Scientist: The target is the NosD domain-containing protein from Bacteroides caccae, possibly just one domain of it.

Target sequence: MIGGENIVVKNCQLGAQPTGITCKVQEVNKLSFINNQVYPDGRENLVLDACNNCVIEGNNFKSYYNGILVLNGNDNTVNKNIFWLTGAVQNQLLDHGDDFGIINVKGNNNMVASNSLSCEWAYAGAVTVNAVQGTGNVFKNCFVDNLESYRVFLVNAQTEVSNCVSSDKVSIVE

Starting minibinder: HLSPAEVRRIKRRVRRKLRRFFGYDDDKIKSIEVLDAFVSRDARGRRRLYVIVILTDRDGDEMLILLRFPV

In silico complex, binder last:
Amino acid sequence: MIGGENIVVKNCQLGAQPTGITCKVQEVNKLSFINNQVYPDGRENLVLDACNNCVIEGNNFKSYYNGILVLNGNDNTVNKNIFWLTGAVQNQLLDHGDDFGIINVKGNNNMVASNSLSCEWAYAGAVTVNAVQGTGNVFKNCFVDNLESYRVFLVNAQTEVSNCVSSDKVSIVE
Amino acid sequence: HLSPAEVRRIKRRVRRKLRRFFGYDDDKIKSIEVLDAFVSRDARGRRRLYVIVILTDRDGDEMLILLRFPV
């Protein structure tokens, strides 16, 4: 999907095709992506590129790979989603390098609140949340189940992390 | 269709795991609402009880939580 405004995608089951799908959305204002079931179909389940004022809420994402969500844009809200990483895939299968997480946020003023991030298998340096660019990004009231890692949140100094339950690791990139 | 007794047992297991493995103290919890509970296989093929809850803390903030337990 490229371009648009006031677009609603809700109550869908995505990624069940034999070839799989990656949900890529570009240059959209006010997408509502709500209550969807997104199954494994590649490395990224939902990619928002140059998207603003979007709402991603109440979805169940399941993947074998890091990169379930890649969010590049401004003023977006990611609320009450389940991000379920069920694969045993380690960093060696990722083209994005070792700092790529389940959720990756680029851009400004994005609110990521009350999400559950479940990592069924990880390694000692595995990043779950990457937000190393932009300003005004907020992670709040999220539950992150990654007990093996020492750096669950990898964020820049302009990122707020508050009231999140994790394996206790916030790393600041200067 | 979980019985009230099953719901109470699930809440106790959730509280214990949060405290023991995530360092989340019981005294911070105002309430737990069980949204779903189901058996599925984990990444290694083992059967697990998966539980989805909303936890409300004493400040009124809500957390969505997916946890795994032995069957």
């Amino acid at each position: 999907m490229i371009g648009g405004e006031n677009i609603v995608v809700k109550n869908c089951q995505l990624g069940a095709q034999p070839t799989g799908i990656t949900c890529k959305v570009q240059e959209v204002n006010k997408l509502s992506f709500i209550n969807n079931q997104v199954y494994p179909d590649g490395r990224e389940n939902l990619v928002l590129d140059a998207c603003n004022n979007c709402v991603i809420e109440g979805n169940n994402f399941k993947s074998y790979y890091n990169g379930i969500l890649v969010l590049n844009g401004n003023d977006n809200t990611v609320n009450k989603n389940i991000f379920w990483l069920t694969g045993a895939v380690q960093n060696q299968l990722l083209d994005h390098g070792d700092d790529f997480g389940i959720i990756n946020v680029k851009g400004n003023n994005n609110m990521v609140a009350s999400n559950s991030l479940s990592c069924e298998w990880a390694y000692a340096g595995a990043v779950t949340v990457n937000a190393v660019q932009g300003t005004g990004n907020v992670f709040k009231n999220c539950f992150v189940d990654n007990l093996e890692s020492y750096r669950v949140f990898l964020v820049n100094a302009q990122t707020e992390v508050s009231n999140c339950v994790s394996s206790d690791k916030v790393s600041i990139v200067e | 269709h979980l019985s009230p007794a099953e719901v109470r047992r699930i809440k106790r297991r959730v509280r214990r795991k949060l405290r023991r493995f995530f360092g989340y103290d019981d005294d911070k919890i105002k309430s737990i609402e069980v949204l779903d509970a189901f058996v599925s296989r984990d990444a290694r093929g083992r059967r697990r009880l998966y539980v989805i809850v909303i936890l409300t803390d004493r400040d009124g903030d809500e957390m969505l939580i997916l946890l795994r337990f032995p069957v």

Colleague: Every structure and outcome here is computed, not measured.

Scientist: What does Leu64Ala/Arg68Lys do to the starting binder?

Colleague: Predicted affinity is much lower, and no reliable pose emerges. Both edits sit in the binder's third strand, where Leu64 lies against the target's Lys80, Asn81 and Ile82, and Arg68 touches its Glu120 and forms a salt bridge with Asp145. Alanine gives up hydrophobic bulk, while lysine keeps the charge with less reach. Either could be responsible.

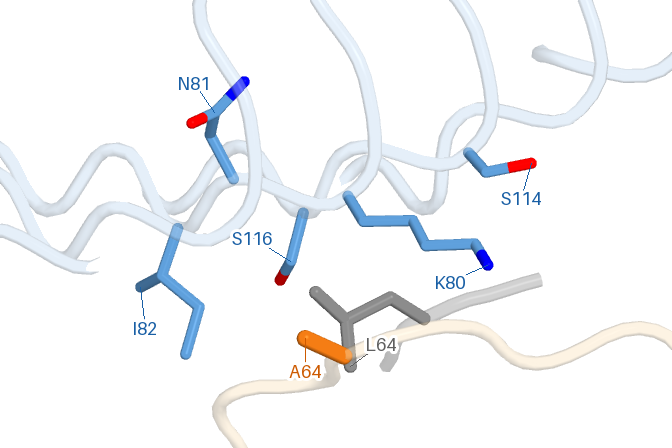
Leu64Ala near target Lys80, Asn81 and Ile82, with the old side chain gray, the new one orange and target residues blue. Dashes in these pictures mark polar contacts in a single prediction; a bond that most other predictions lack is treated as absent in the text.

Scientist: How about Met63Ile, in the same strand?

Colleague: That gives much lower predicted affinity. Methionine contacts the target's Asn141, Phe143 and Val165, whereas isoleucine trades Val165 for Ser114. Binder Leu66 gains target Ile82, but binder Phe21 and Asp61 lose target Leu147 and Asn141, respectively. A shorter, branched side chain may fit this spot less well.

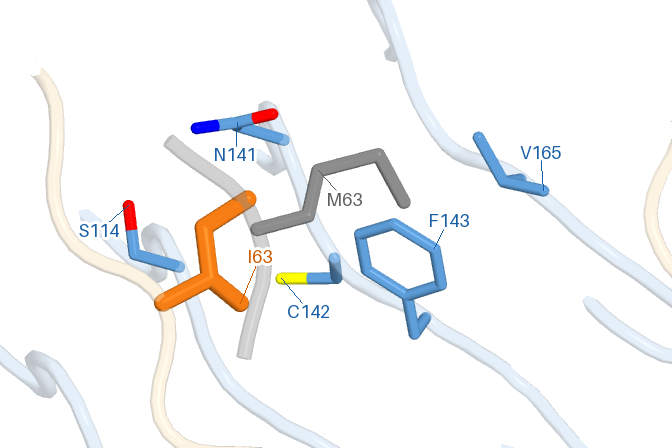
Met63Ile beside target Ser114, Asn141, Phe143 and Val165.

Scientist: And Leu18Phe, in the binder's first helix?

Colleague: Predicted affinity falls sharply, leaving no trustworthy pose. Leu18 rests on the target's Phe143. Aromatic rings can pair well, but there may be no room for another here.

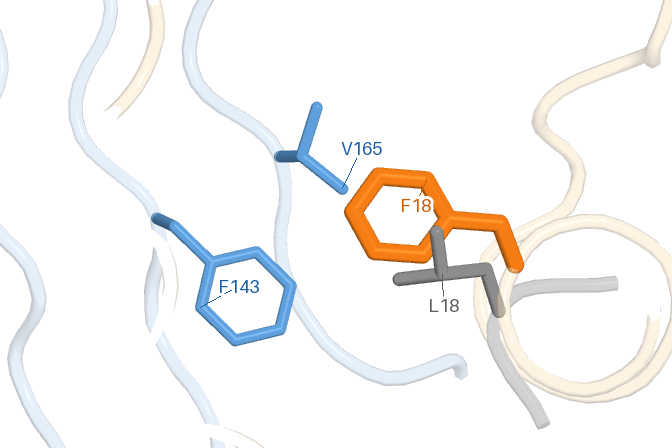
Leu18Phe near target Phe143 and Val165.

Scientist: What happens with Phe22Leu/Leu64His?

Colleague: Predicted affinity is far lower, and the binder cannot be placed with confidence. In the parent, the best design so far, the helix residue Phe22 covers target Phe143, Asp145, Leu147 and Val165. Leucine offers less surface there, while histidine at 64 brings a polar ring to target Ile82. Their effects cannot be separated.

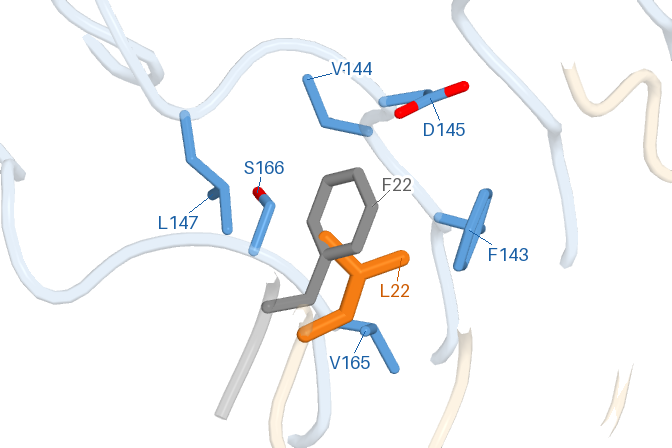
Phe22Leu among target Phe143, Asp145, Leu147 and Val165.

Scientist: What about Leu18Ile?

Colleague: Again predicted affinity is much lower, without a dependable pose. Isoleucine matches leucine in size but branches nearer the backbone, which could disturb the helix or its fit against target Phe143.

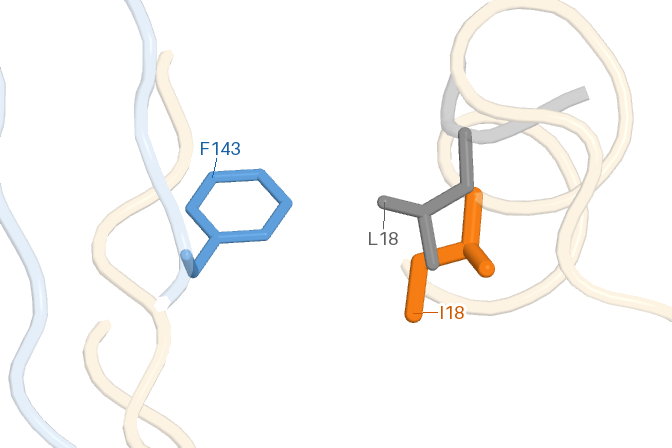
Leu18Ile next to target Phe143.

Scientist: And Leu18Tyr?

Colleague: It also lowers predicted affinity greatly and leaves the pose unresolved. Tyrosine puts a large ring and a hydroxyl where leucine meets target Phe143. Together, these substitutions suggest that leucine's particular shape matters, perhaps within the binder's own fold.

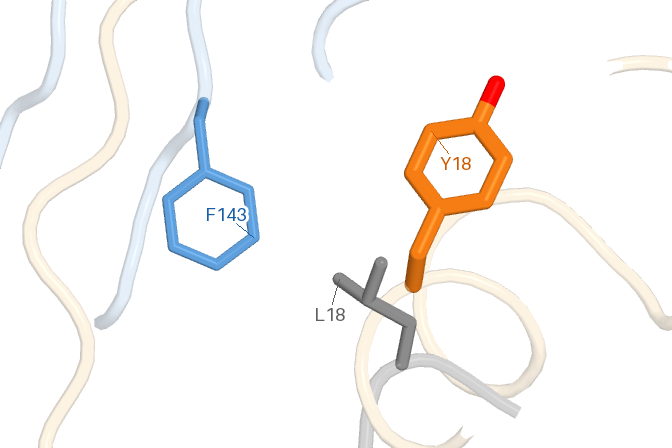
Leu18Tyr next to target Phe143.

Scientist: What comes of Leu66Gln, in the third strand?

Colleague: Predicted affinity is higher, so this becomes the parent. Like leucine, glutamine lies against target Trp84 and makes a backbone hydrogen bond to Ser116, and binder Leu64 now touches Ser116 too. An amide may suit a spot bordered by serines, though such similar contacts don't really explain the gain.

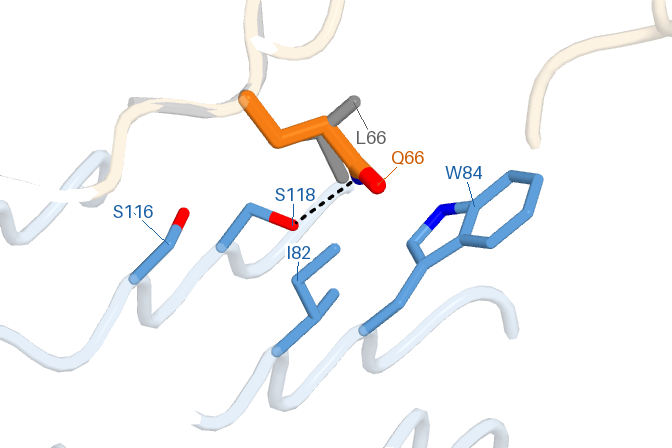
Leu66Gln among target Ile82, Trp84, Ser116 and Ser118.

Scientist: With Gln66 in place, what does Phe22Glu do?

Colleague: Predicted affinity is essentially unchanged, and the parent stays. Residue 22 leaves target Phe143, Asp145 and Leu147, instead touching Asp168 and hydrogen bonding to Ser166, backbone to backbone. Binder Phe21 picks up target Phe143, Asp145 and Val165, so the neighboring ring appears to compensate.

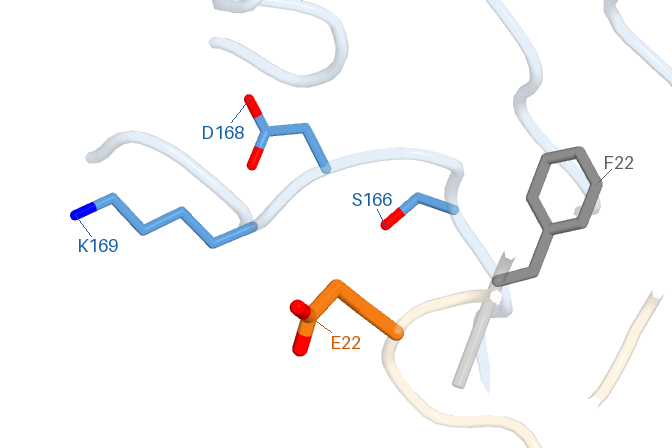
Phe22Glu near target Ser166, Asp168 and Lys169, with the old binder laid onto the new pose.

Scientist: How does Phe22Leu/Glu62Arg fare?

Colleague: Its predicted affinity is far lower, with no credible pose. In the parent's third strand, Glu62 forms a salt bridge with target Lys80 and a backbone hydrogen bond to Ser114. Arginine would set like charges together, but the loss of the ring at 22 could equally be the cause.

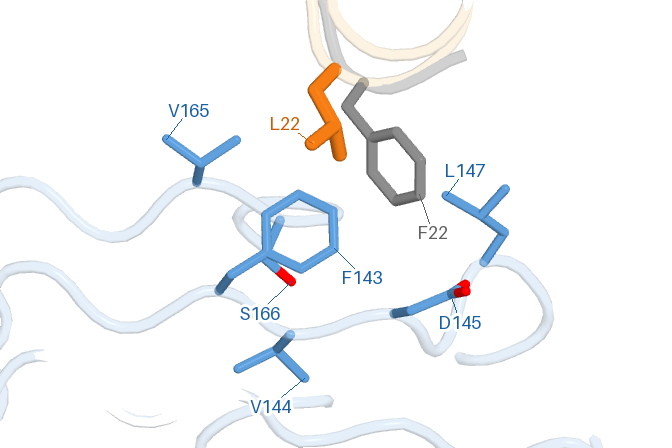
Phe22Leu near target Phe143, Asp145 and Leu147, with the variant laid onto the earlier design's pose.

Scientist: What about Phe22Tyr/Phe38Tyr?

Colleague: Predicted affinity is lower. Tyr22 keeps phenylalanine's target contacts, adds Val165 and hydrogen bonds to Asp145. In the binder's first strand, however, Tyr38 only grazes target Trp84, which Phe38 sits against, and binder Gln66 loses Trp84 as well. Poorer coverage of that tryptophan may outweigh the new bond, though neither edit is tested alone.

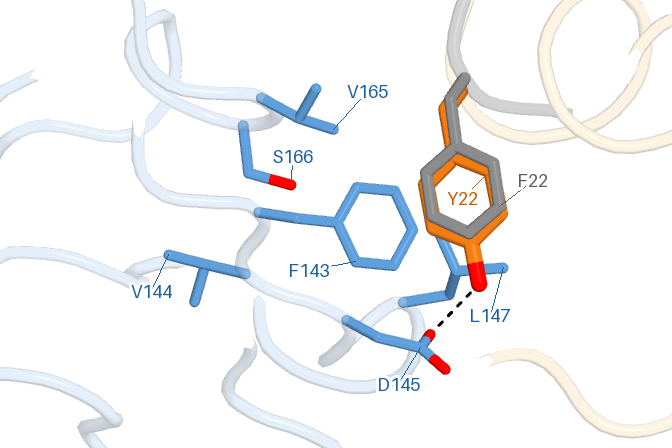
Phe22Tyr among target Phe143, Asp145, Leu147 and Val165.

Scientist: And Leu64Glu/Arg68Tyr?

Colleague: The result is much lower predicted affinity and no convincing pose. Glutamate could in principle pair with target Lys80, but it puts a charge where leucine covers Ile82. Tyrosine cannot replace arginine's salt bridge to target Asp145. Either change might account for the drop.

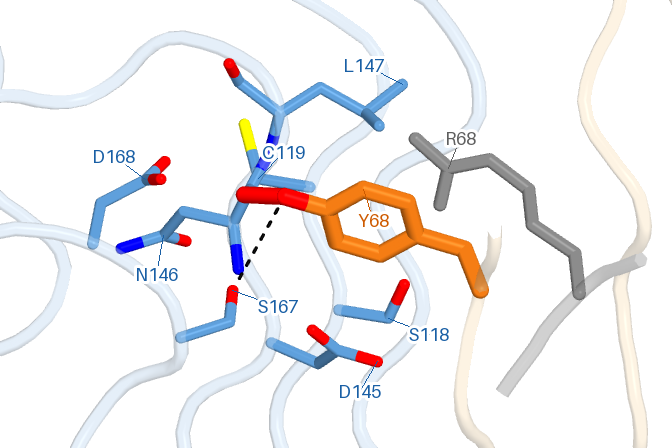
Arg68Tyr near target Ser118, Asp145 and Leu147.

Scientist: What does Phe22His/Met63Ala give?

Colleague: Predicted affinity drops a long way. His22 shifts much as glutamate does, bonding to the backbone of target Ser166 and touching Asp168 and Lys169. Binder Phe21 gains target Asp145 and Val165, and binder Lys17 forms a salt bridge with Asp145.

Meanwhile, Ala63 touches target Ser114 and Phe143 but loses Asn141 and Val165. Binder Asp57, Asp61 and Leu64 also part from target Asn163, Asn141 and Asn81, respectively. Since the similar shift with glutamate is tolerated, shortening Met63 is a plausible cause, but it is not isolated.

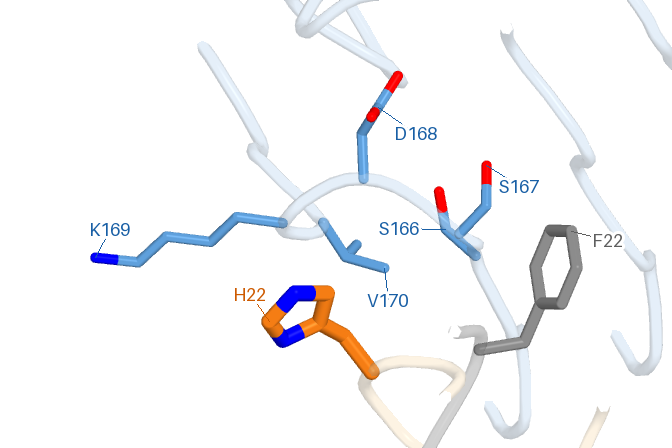
Phe22His near target Ser166, Asp168 and Lys169, with the old binder laid onto the new pose.

Scientist: How about Ala43Ile/Ile52Trp?

Colleague: This pair has much lower predicted affinity. In a binder loop, Ala43 makes a backbone hydrogen bond to target Glu120, which isoleucine exchanges for contact with Gly87 and Trp121. In the second strand, Trp52 touches target Ile82 just as isoleucine does. The lost bond or the added bulk could be at fault.

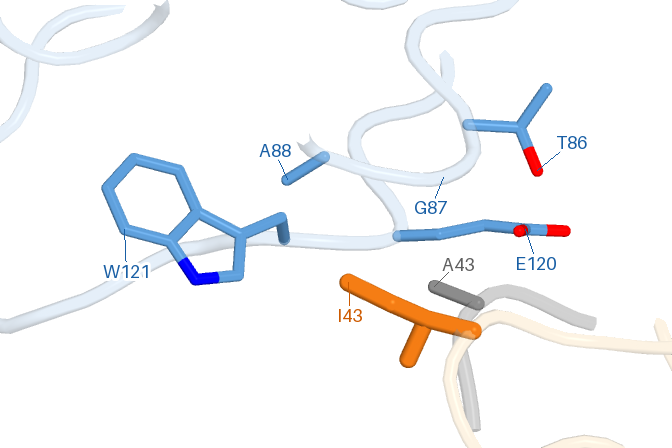
Ala43Ile near target Gly87, Glu120 and Trp121.

Scientist: And Tyr24Trp, in the loop after the helix?

Colleague: Predicted affinity is far lower. Tryptophan keeps tyrosine's contact with target Val165 and adds Phe143, and binder Arg68 gains a salt bridge to target Glu120. But binder Leu18 loses target Phe143, binder Phe22 loses target Asp145, and the hydrogen bond from binder Asp57 to target Asn163 disappears. The larger ring seems to displace its neighbors.

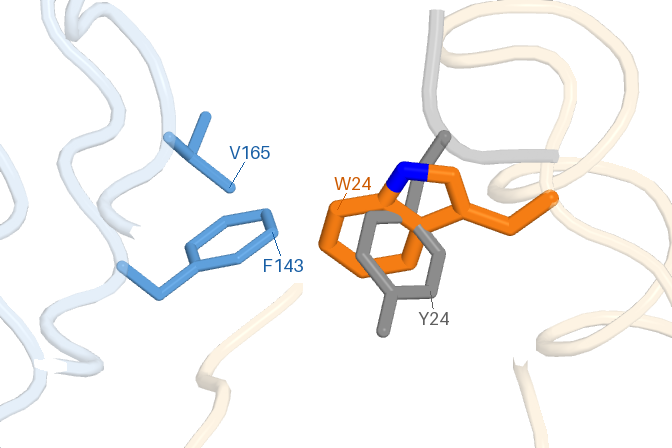
Tyr24Trp beside target Phe143 and Val165.

Scientist: What does Phe22Leu do by itself?

Colleague: It leaves predicted affinity much lower. Leucine retains target Phe143 but not Asp145 or Leu147. Binder Leu18 and Asp57 lose target Phe143 and Asn163, although binder Arg68 gains a salt bridge to target Glu120. Leucine may stay in the ring's place without filling it, and without the compensating shift seen with glutamate. This edit alone could explain the earlier rounds that include it.

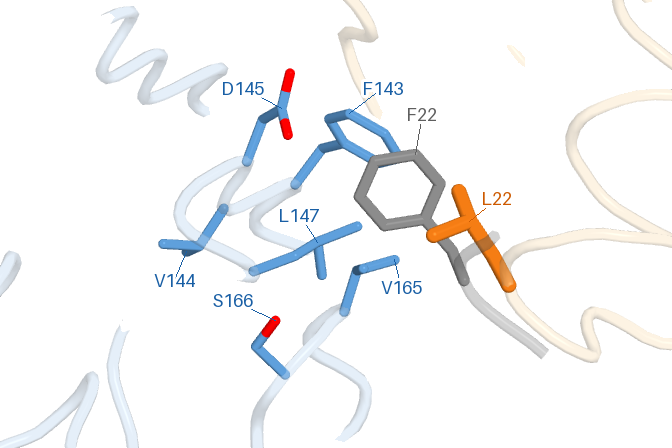
Phe22Leu among target Phe143, Asp145, Leu147 and Val165.

Scientist: What about Arg44His/Ile65Met?

Colleague: Predicted affinity is higher, and both edits are carried forward. In the binder's loop, Arg44 has no consistent target contact, whereas histidine hydrogen bonds to the backbone of target Glu120 and rests against Trp121. In the third strand, Met65 keeps isoleucine's contact with target Phe143. Binder Ala43 gains target Thr86, while binder Leu18 and Leu64 lose target Phe143 and Ser116, respectively. A compact polar ring may anchor the loop, and flexible methionine may settle better on Phe143, but neither can be credited alone.

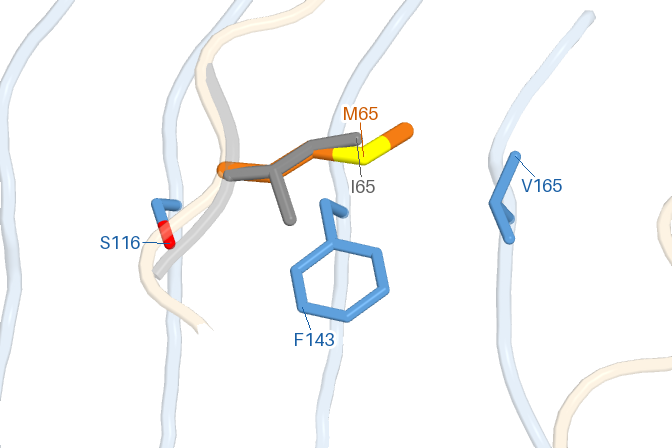
Ile65Met near target Ser116, Phe143 and Val165.

Scientist: Which design is best overall?

Colleague: The one carrying Arg44His/Ile65Met/Leu66Gln. Its predicted affinity is much higher than the starting binder's, and its interface is modelled with confidence.

Final sequence: HLSPAEVRRIKRRVRRKLRRFFGYDDDKIKSIEVLDAFVSRDAHGRRRLYVIVILTDRDGDEMLMQLRFPV

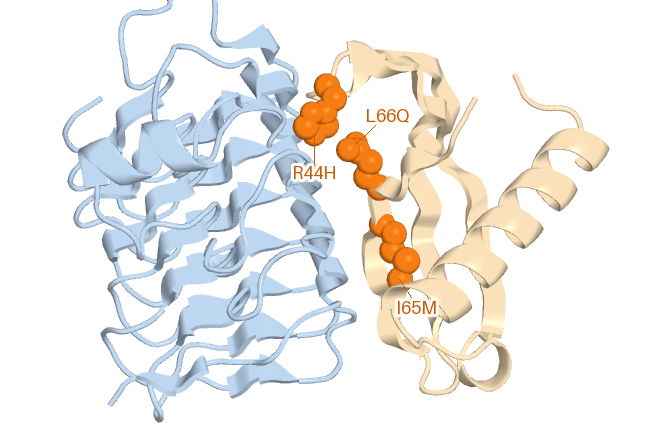
The whole final complex, with the target pale blue, the binder pale orange and side chains that differ from the start as orange spheres.

Scientist: So what does this target want from a binder?

Colleague: The predictions favor a binder whose third strand makes backbone hydrogen bonds to target Ser114 and Ser116, with well-fitted hydrophobic side chains on either side. On one side, binder Phe22, Tyr24, Met63, Met65 and Leu67 cover the target patch around Phe143 and Val165. Position 63 does best with long, unbranched methionine and position 22 with phenylalanine, though glutamate is tolerated there in a shifted arrangement. Leucine is preferred at 18, even though its direct contact is gone in the final model.

On the other side, binder Phe38, Tyr50, Ile52 and Leu64 cover target Ile82 and Trp84, joined by the polar Gln66. Around the edges, the favored design pairs binder Glu62 with target Lys80 and binder Asp57 with target Asn163. Binder Ala43, His44 and Tyr50 hydrogen bond to target Glu120, which Arg68 also touches.

The predictions argue against rings or isoleucine at 18, leucine at 22, tryptophan at 24 and shorter side chains at 63. Replacing Leu64 or Arg68, reversing the charge at 62, adding a hydroxyl at 38 and enlarging 43 or 52 also look risky, though those edits appear only in pairs.